# A minibinder at the surface of FMN reductase (NADH) 2

The target is FMN reductase (NADH) 2 from Pseudomonadota: MAGAEIAAQAAFKTALRRFTSTICLITTEWEGARYGMAATAVQSVTADPPTLLVCINQSASISGPLKLTGKFAVNMLHLSHAPLVPLFSGKLKGEERFAHGEWIAAGGVPILADAQAAFVCSLNSAVTVGTHDVVLGEVIEARFIENIAPLLYEDGKLVRSAALIDAAA

The starting minibinder is: KIKFIMRFKINSDNVTDEELEEISAEVRERVEQYQDLLELETPEQVEGFAAFLLEQLAADRGIEGEIDVDVEIEQ

Computed backbone of the complex, before any changes:
Amino acid sequence: MAGAEIAAQAAFKTALRRFTSTICLITTEWEGARYGMAATAVQSVTADPPTLLVCINQSASISGPLKLTGKFAVNMLHLSHAPLVPLFSGKLKGEERFAHGEWIAAGGVPILADAQAAFVCSLNSAVTVGTHDVVLGEVIEARFIENIAPLLYEDGKLVRSAALIDAAA
Amino acid sequence: KIKFIMRFKINSDNVTDEELEEISAEVRERVEQYQDLLELETPEQVEGFAAFLLEQLAADRGIEGEIDVDVEIEQ
Repeated sequence: MAGAEIAAQAAFKTALRRFTSTICLITTEWEGARYGMAATAVQSVTADPPTLLVCINQSASISGPLKLTGKFAVNMLHLSHAPLVPLFSGKLKGEERFAHGEWIAAGGVPILADAQAAFVCSLNSAVTVGTHDVVLGEVIEARFIENIAPLLYEDGKLVRSAALIDAAA
Repeated sequence: KIKFIMRFKINSDNVTDEELEEISAEVRERVEQYQDLLELETPEQVEGFAAFLLEQLAADRGIEGEIDVDVEIEQ
């Protein structure tokens, strides 16, 4: 059991690294203060109604405010936004982080004006699983830019996407 | 070129010292690799990126627990 369990664990850990994820900033505003966190556990669930899923660590400073306001944004990052990731991933808090990047208000929450895509969400439900909440948000507004170059995470690296077939001749 | 000292902890019963050191080494390598791209100039920025990576790499390994990253400028 122990030997087989160790081998299965090692394979599982390596296999997980093969998932490629978009890097997003999850943002909200509560009582005049803005909150944000970098996240990779973001997924489209269904289009009717338009619904996104986000996993949020309950220890993150945004967790309480997000549930209290019932509103949040999902800001899918473009390659140009890579320097924002450090600002929204650690112990740094507060408004100084929002001095970086072009933030505007939509639906009562901050959104990144030039995000690859930005979704303003109304909180639908949240389910606690261990240390995290699985949060469902109904999308009430979506924006995007035409240039497609999302910032991705894969195998411990920041990566970019490439089309399998070049459209130019 | 600013150099940083990084210390990592994961508050977990299911991580060995060897696993933590493997993850820590990878995080240190990536921070150095991405320092210019991410414009990492302060301990707070380095801590933020290191924490991002540590969270991803710990999750990839099924390690549950609060992470902690302390960063200071090497002098």

All structures and binding effects described here come from computation rather than measurement.

## The surfaces around target K91 and R17

Engineered into the starting design, which serves as the first parent, the E47Q change loosens predicted binding. Binder E47, in helix 2, rests against target G90 and K91 and hydrogen-bonds to the K91 backbone. Glutamine keeps all of this, so the contacts do not explain the loss. Removing a negative charge near the lysine may weaken a longer-range attraction. The parent keeps E47.

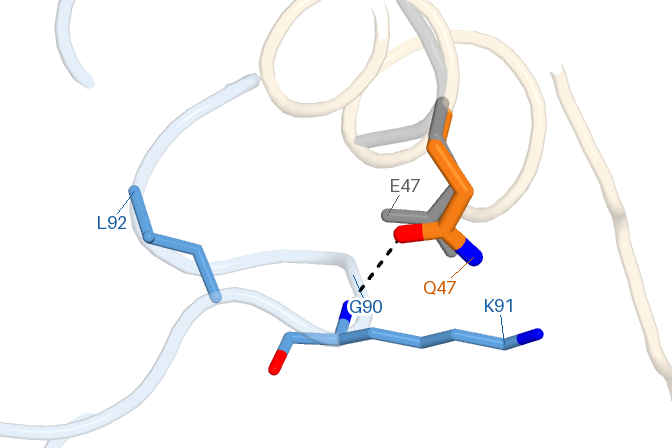
E47Q beside target G90, K91 and L92, with the old side chain in gray, the new one in orange and target residues in blue. Throughout, dashed lines are the polar contacts of just the one model drawn; a bond that most other predictions lack is treated as absent in the text.

When E26A is modeled, the complex is destabilized. Binder E26, in helix 1, forms a salt bridge with target R17, whereas the short, uncharged alanine makes no lasting contact. Binder E19 also loses its salt bridge to target K13, and binder R61 stops packing against that lysine. The glutamate may therefore steady this whole side of the interface, and it is retained.

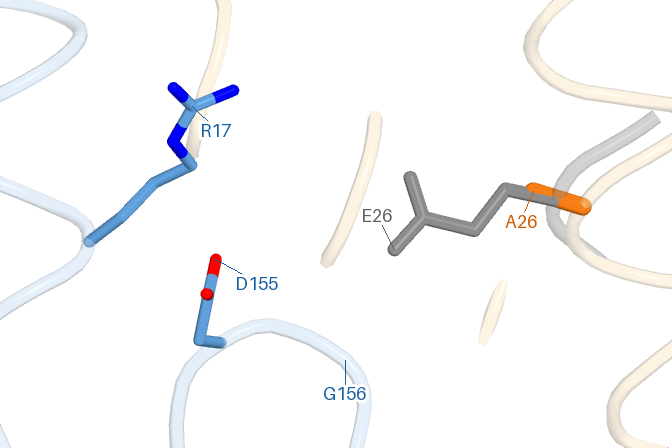
E26A with target R17, D155 and G156.

Mutant A58G is predicted to enhance affinity. Position 58 lies in the binder loop after helix 2, and neither residue makes a steady contact with the target there, so the benefit is presumably indirect. Glycine allows backbone angles that alanine disfavors and may let the loop settle more comfortably. This mutant becomes the parent.

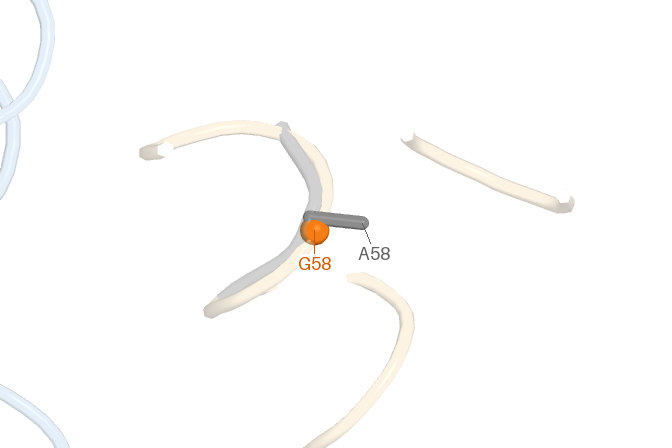
A58G, with no target residue near enough to be drawn.

With D60E, the binder is expected to bind about as strongly as the parent. In the same loop, D60 lies against target R17. The longer glutamate gives up that contact without finding another, and binder D68 loses its salt bridge to target K91. Neither contact appears decisive in this setting, and the change is not kept.

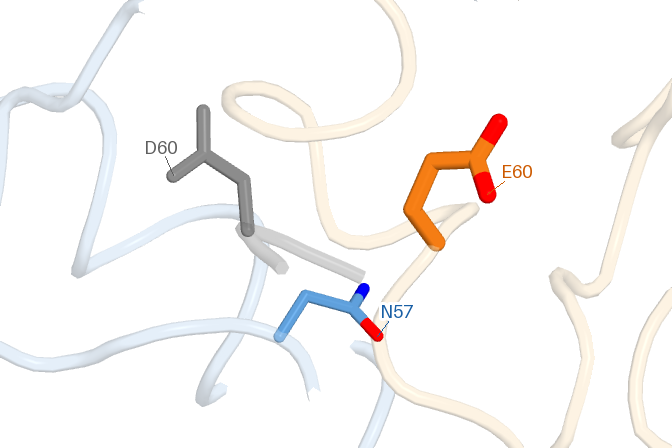
D60E near target N57, with the old binder superimposed on the new pose.

## The helices and the target's S89–L92 loop

Together, R30W, E47W, G48N and F52I seem to hurt predicted binding badly. In the parent, R30 of helix 1 hydrogen-bonds to the backbone of target G156 and lies along target K157. In helix 2, E47 holds target G90 and K91, G48 grazes the same loop, and F52 nestles against target I23, A38, T40, V85 and Y153. The mutant cannot be placed on the target with confidence, so its contacts are unknown. Added bulk and the lost phenyl ring are both plausible causes, but this mutant cannot separate them. The parent stands.

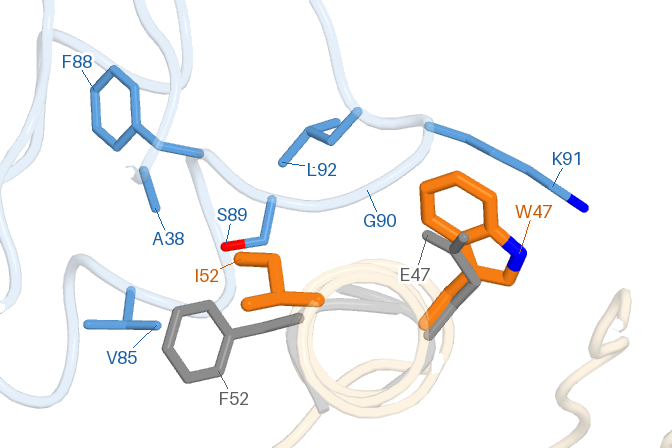
F52I and E47W with target A38, V85 and F88 through L92, the mutant superimposed on the parent's pose.

For E26L, E47D, D60E and D70N combined, the computed consequence is a loss in binding. Binder D47 gains a salt bridge to target K91, but N70, in strand 2, gives one up, and L26 cannot pair with target R17. Binder E60 hydrogen-bonds to target Y153 while approaching the like charge of target D155. The lost ion pairs and this repulsion may outweigh the gains, a reading consistent with E26A. The set is discarded.

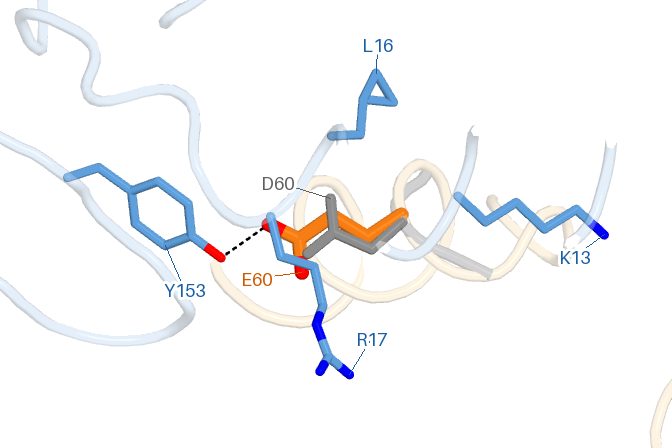
D60E among target K13, L16, R17 and Y153.

Introduced into the parent, G48Y greatly loosens predicted binding. The glycine in helix 2 only brushes target P86, S89 and G90. Tyrosine packs against target P86 and L92, and binder E55 gains hydrogen bonds to the target loop. However, binder E47 loses its hold on target G90 and the K91 backbone, and binder E39 leaves target P83. The ring probably wedges the helix out of a close fit that the new contacts cannot replace. G48 stays.

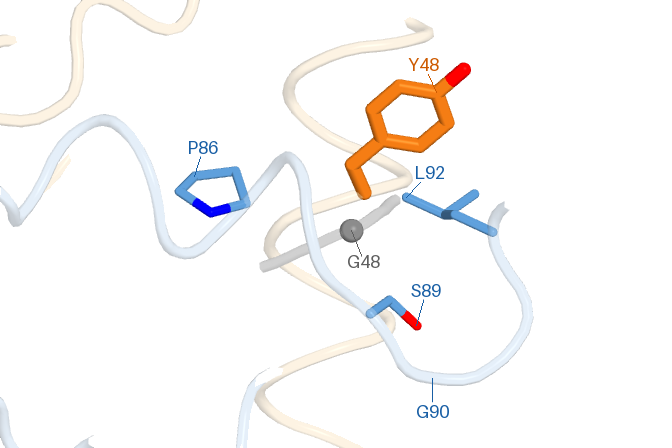
G48Y with target P86, S89, G90 and L92.

When F49I, A51V, E64S and V69M are modeled together, the complex is less stable. In helix 2, F49 spans target P86 and L158, while isoleucine reaches only the proline. Binder V51 gains contact with target G90 as binder E47 loses it, which suggests crowding. The binder's loop position 64 no longer touches target H132, and its strand position 69 loses a backbone hydrogen bond to target K91. No one change can be singled out, and none is carried forward.

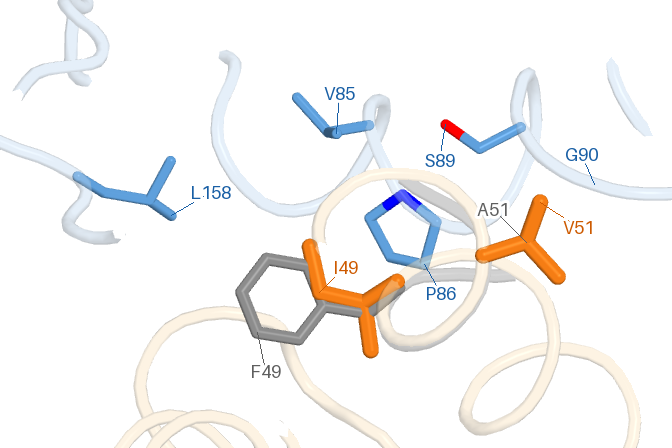
F49I and A51V with target V85, P86, S89, G90 and L158.

## The start of helix 2 and the loop beyond its end

Mutant R61F is predicted to leave affinity about the same. This binder loop residue leans on target K13 as either arginine or phenylalanine. Both can offer nonpolar surface to the lysine's hydrocarbon stem, which may be all this contact requires. The parent is unchanged.

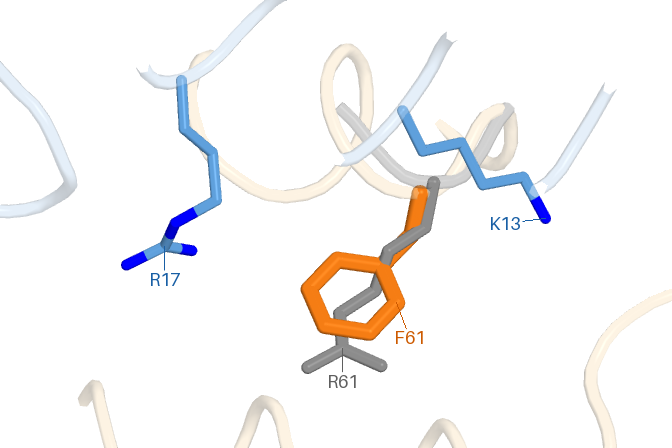
R61F beside target K13 and R17.

The binder carrying Q45E is expected to bind much as the parent does. Both side chains, early in helix 2, merely skim target P86 and L87. Those nonpolar residues offer the new charge no partner, and the contact is probably too light to penalize it. Q45 remains.

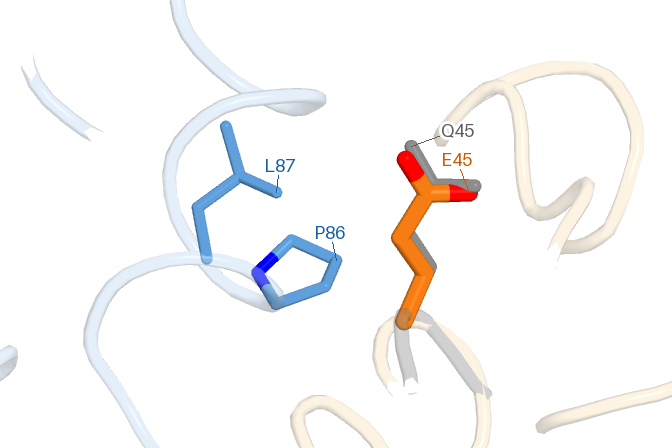
Q45E beside target P86 and L87.

The combination of E47Q, A59Y, D60E and R61F seems to help predicted binding. The binder loop takes on new partners. Y59 packs against target K13, where alanine only grazed target L16. E60 leaves target R17 to hydrogen-bond with target N57 and T131, and F61 moves from target K13 to target G90 and K91. Binder Q47 keeps its hydrogen bond to the K91 backbone, while binder E44 and L57 gain contacts with target L92 and R17, respectively.

Taken singly, E47Q is unfavorable and D60E and R61F are neutral. One possibility is that tyrosine occupies the K13 site and frees its neighbors to reach better partners, but A59Y is not tested alone, so the credit belongs to the group. All four changes join A58G in the new parent.

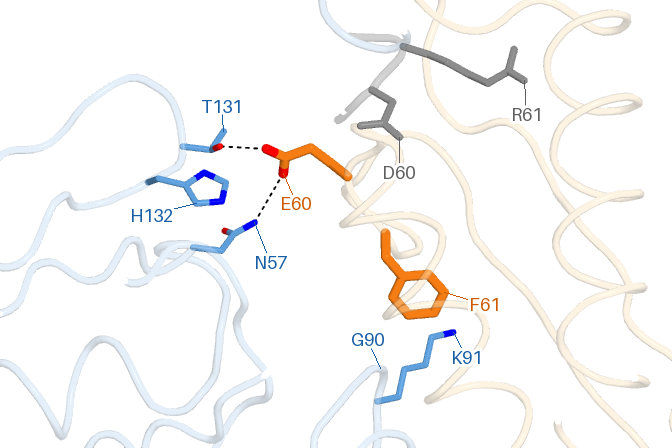
D60E and R61F with target N57, G90, K91, T131 and H132, the old binder superimposed on the new pose.

## The target strands facing helix 2

For E19L, F49L, F52Q and F61M together, the computed result is a large loss in binding. E19, in helix 1 of the parent, hardly reaches target K13, but each phenylalanine covers target surface: F49 at P86 and L158, F52 at I23, A38, T40 and V85, and F61 at G90 and K91. No reliable bound arrangement emerges for the mutant. Removing these rings and offering a polar amide to a largely nonpolar patch probably undermines the packing. The parent is retained.

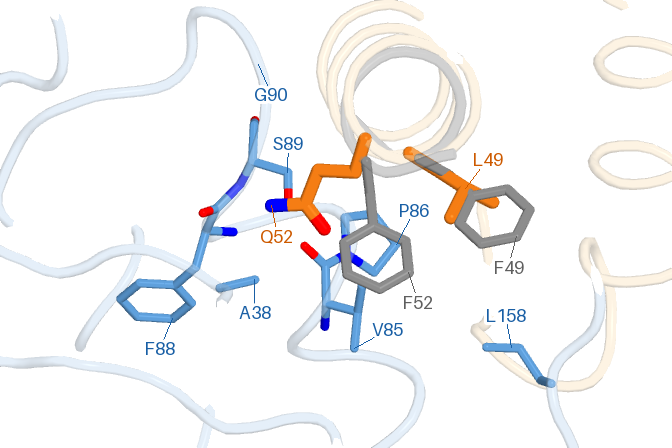
F52Q and F49L with target A38, V85, P86 and L158 among the residues drawn, the mutant superimposed on the parent's pose.

Engineered into the parent alone, F52I sharply loosens predicted binding. The phenyl ring sits against target I23, A38, T40 and V85, and with isoleucine the binder's placement becomes uncertain. Hydrophobicity alone appears insufficient: a shorter, β-branched side chain probably cannot match the ring's reach and flat shape. This change could account for much of the loss in the earlier mutant containing it. F52 stays.

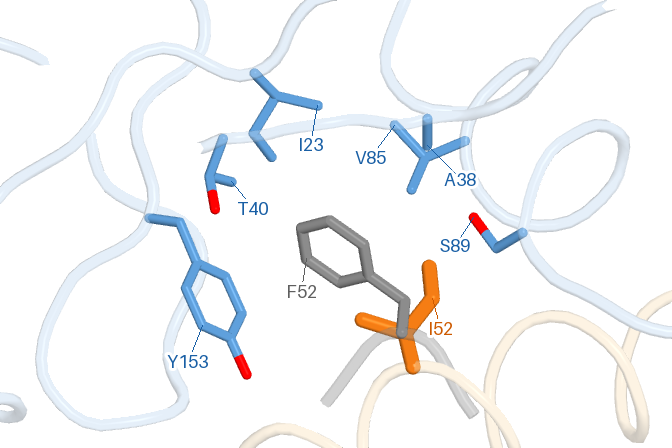
F52I with target I23, A38, T40, V85, S89 and Y153.

When Q56Y is modeled, the complex is destabilized. Binder Q56, one helical turn from F52, hydrogen-bonds to target T40 and lies against target T40 and Y153. Tyrosine keeps that packing and extends it to target A39, but bonds to the backbone of target A38 instead. Meanwhile binder E60 loses its hydrogen bond to target N57, and binder E44 leaves target L92. Accommodating the larger residue seems to cost contacts elsewhere, and the parent keeps glutamine.

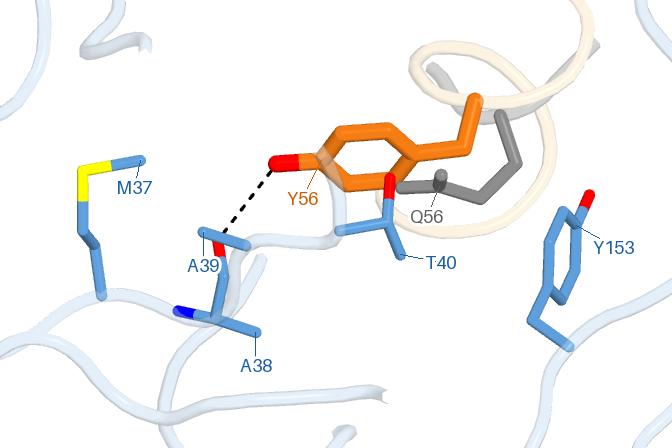
Q56Y with target M37, A38, A39, T40 and Y153.

## Helix 1 and the binder loops

The mutant combining N14G, Y34F, L38F and D68T is predicted to have lower affinity. In helix 1, Y34 hydrogen-bonds to the backbone of target L158; phenylalanine, lacking the hydroxyl, loses that bond despite packing more broadly. Binder L38 touches target A82, P86 and L158, whereas F38 meets target A82 and P83. Binder T68 cannot keep the salt bridge to target K91, and loop residue G14 only brushes target I6. Binder E60 also loses its hydrogen bonds. The missing polar interactions are a likely cause, though their shares are unresolved, and the changes are dropped.

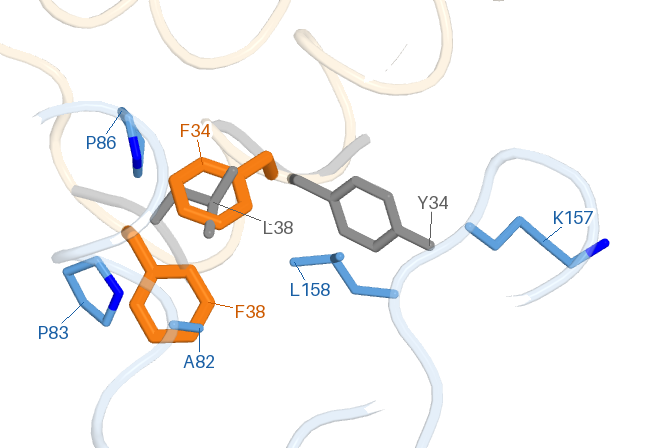
Y34F and L38F with target A82, P83, P86, K157 and L158.

With G58A, the binder is expected to bind more weakly than the parent. Glycine just grazes target K13, and alanine has no stable target contact. Binder E19 regains its salt bridge to K13 and some earlier packing returns, but binder L57 leaves target R17, Q45 leaves target L87, and E60 loses its bond to target N57. Glycine is thus preferred in both loop sequences, supporting the inference that it acts through backbone conformation. G58 is kept.

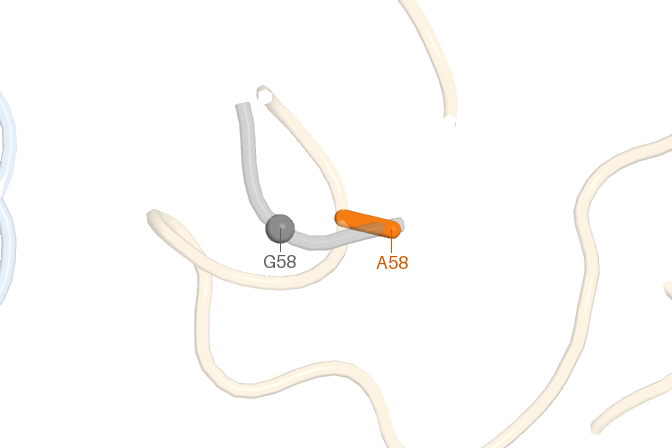
G58A, with no target residue within drawing distance.

## The interface as a whole

The best design carries E47Q, A58G, A59Y, D60E and R61F. It is predicted to bind far better than the starting design, and its interface is modeled with confidence.

Its sequence is: KIKFIMRFKINSDNVTDEELEEISAEVRERVEQYQDLLELETPEQVQGFAAFLLEQLGYEFGIEGEIDVDVEIEQ

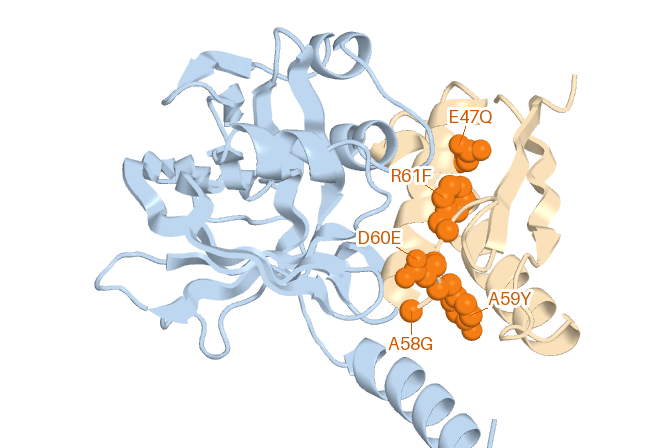
The final complex, with the target in pale blue, the binder in pale orange and the side chains that differ from the start as orange spheres.

The predictions favor a closely fitted helix 2, with phenylalanine at binder position 52 against target I23, A38, T40 and V85, glycine at 48 leaving room beside the target loop, and glutamine at 56 bonding to target T40. Binder Y34, L38 and F49 cover the target surface around P86 and L158, although the support for them comes only from combined changes.

Around this center, the models prefer an acid at binder position 26 opposite target R17, and the best design also keeps D68 paired with target K91. The binder loop does best with glycine at 58 and with Y59, E60 and F61 introduced alongside Q47, placing aromatic rings against target K13 and K91 and a carboxylate at target N57 and T131. The predictions argue against replacing the ring at 52, adding bulk at 48 or 56, removing the charge at 26, or neutralizing position 47 without the accompanying loop changes.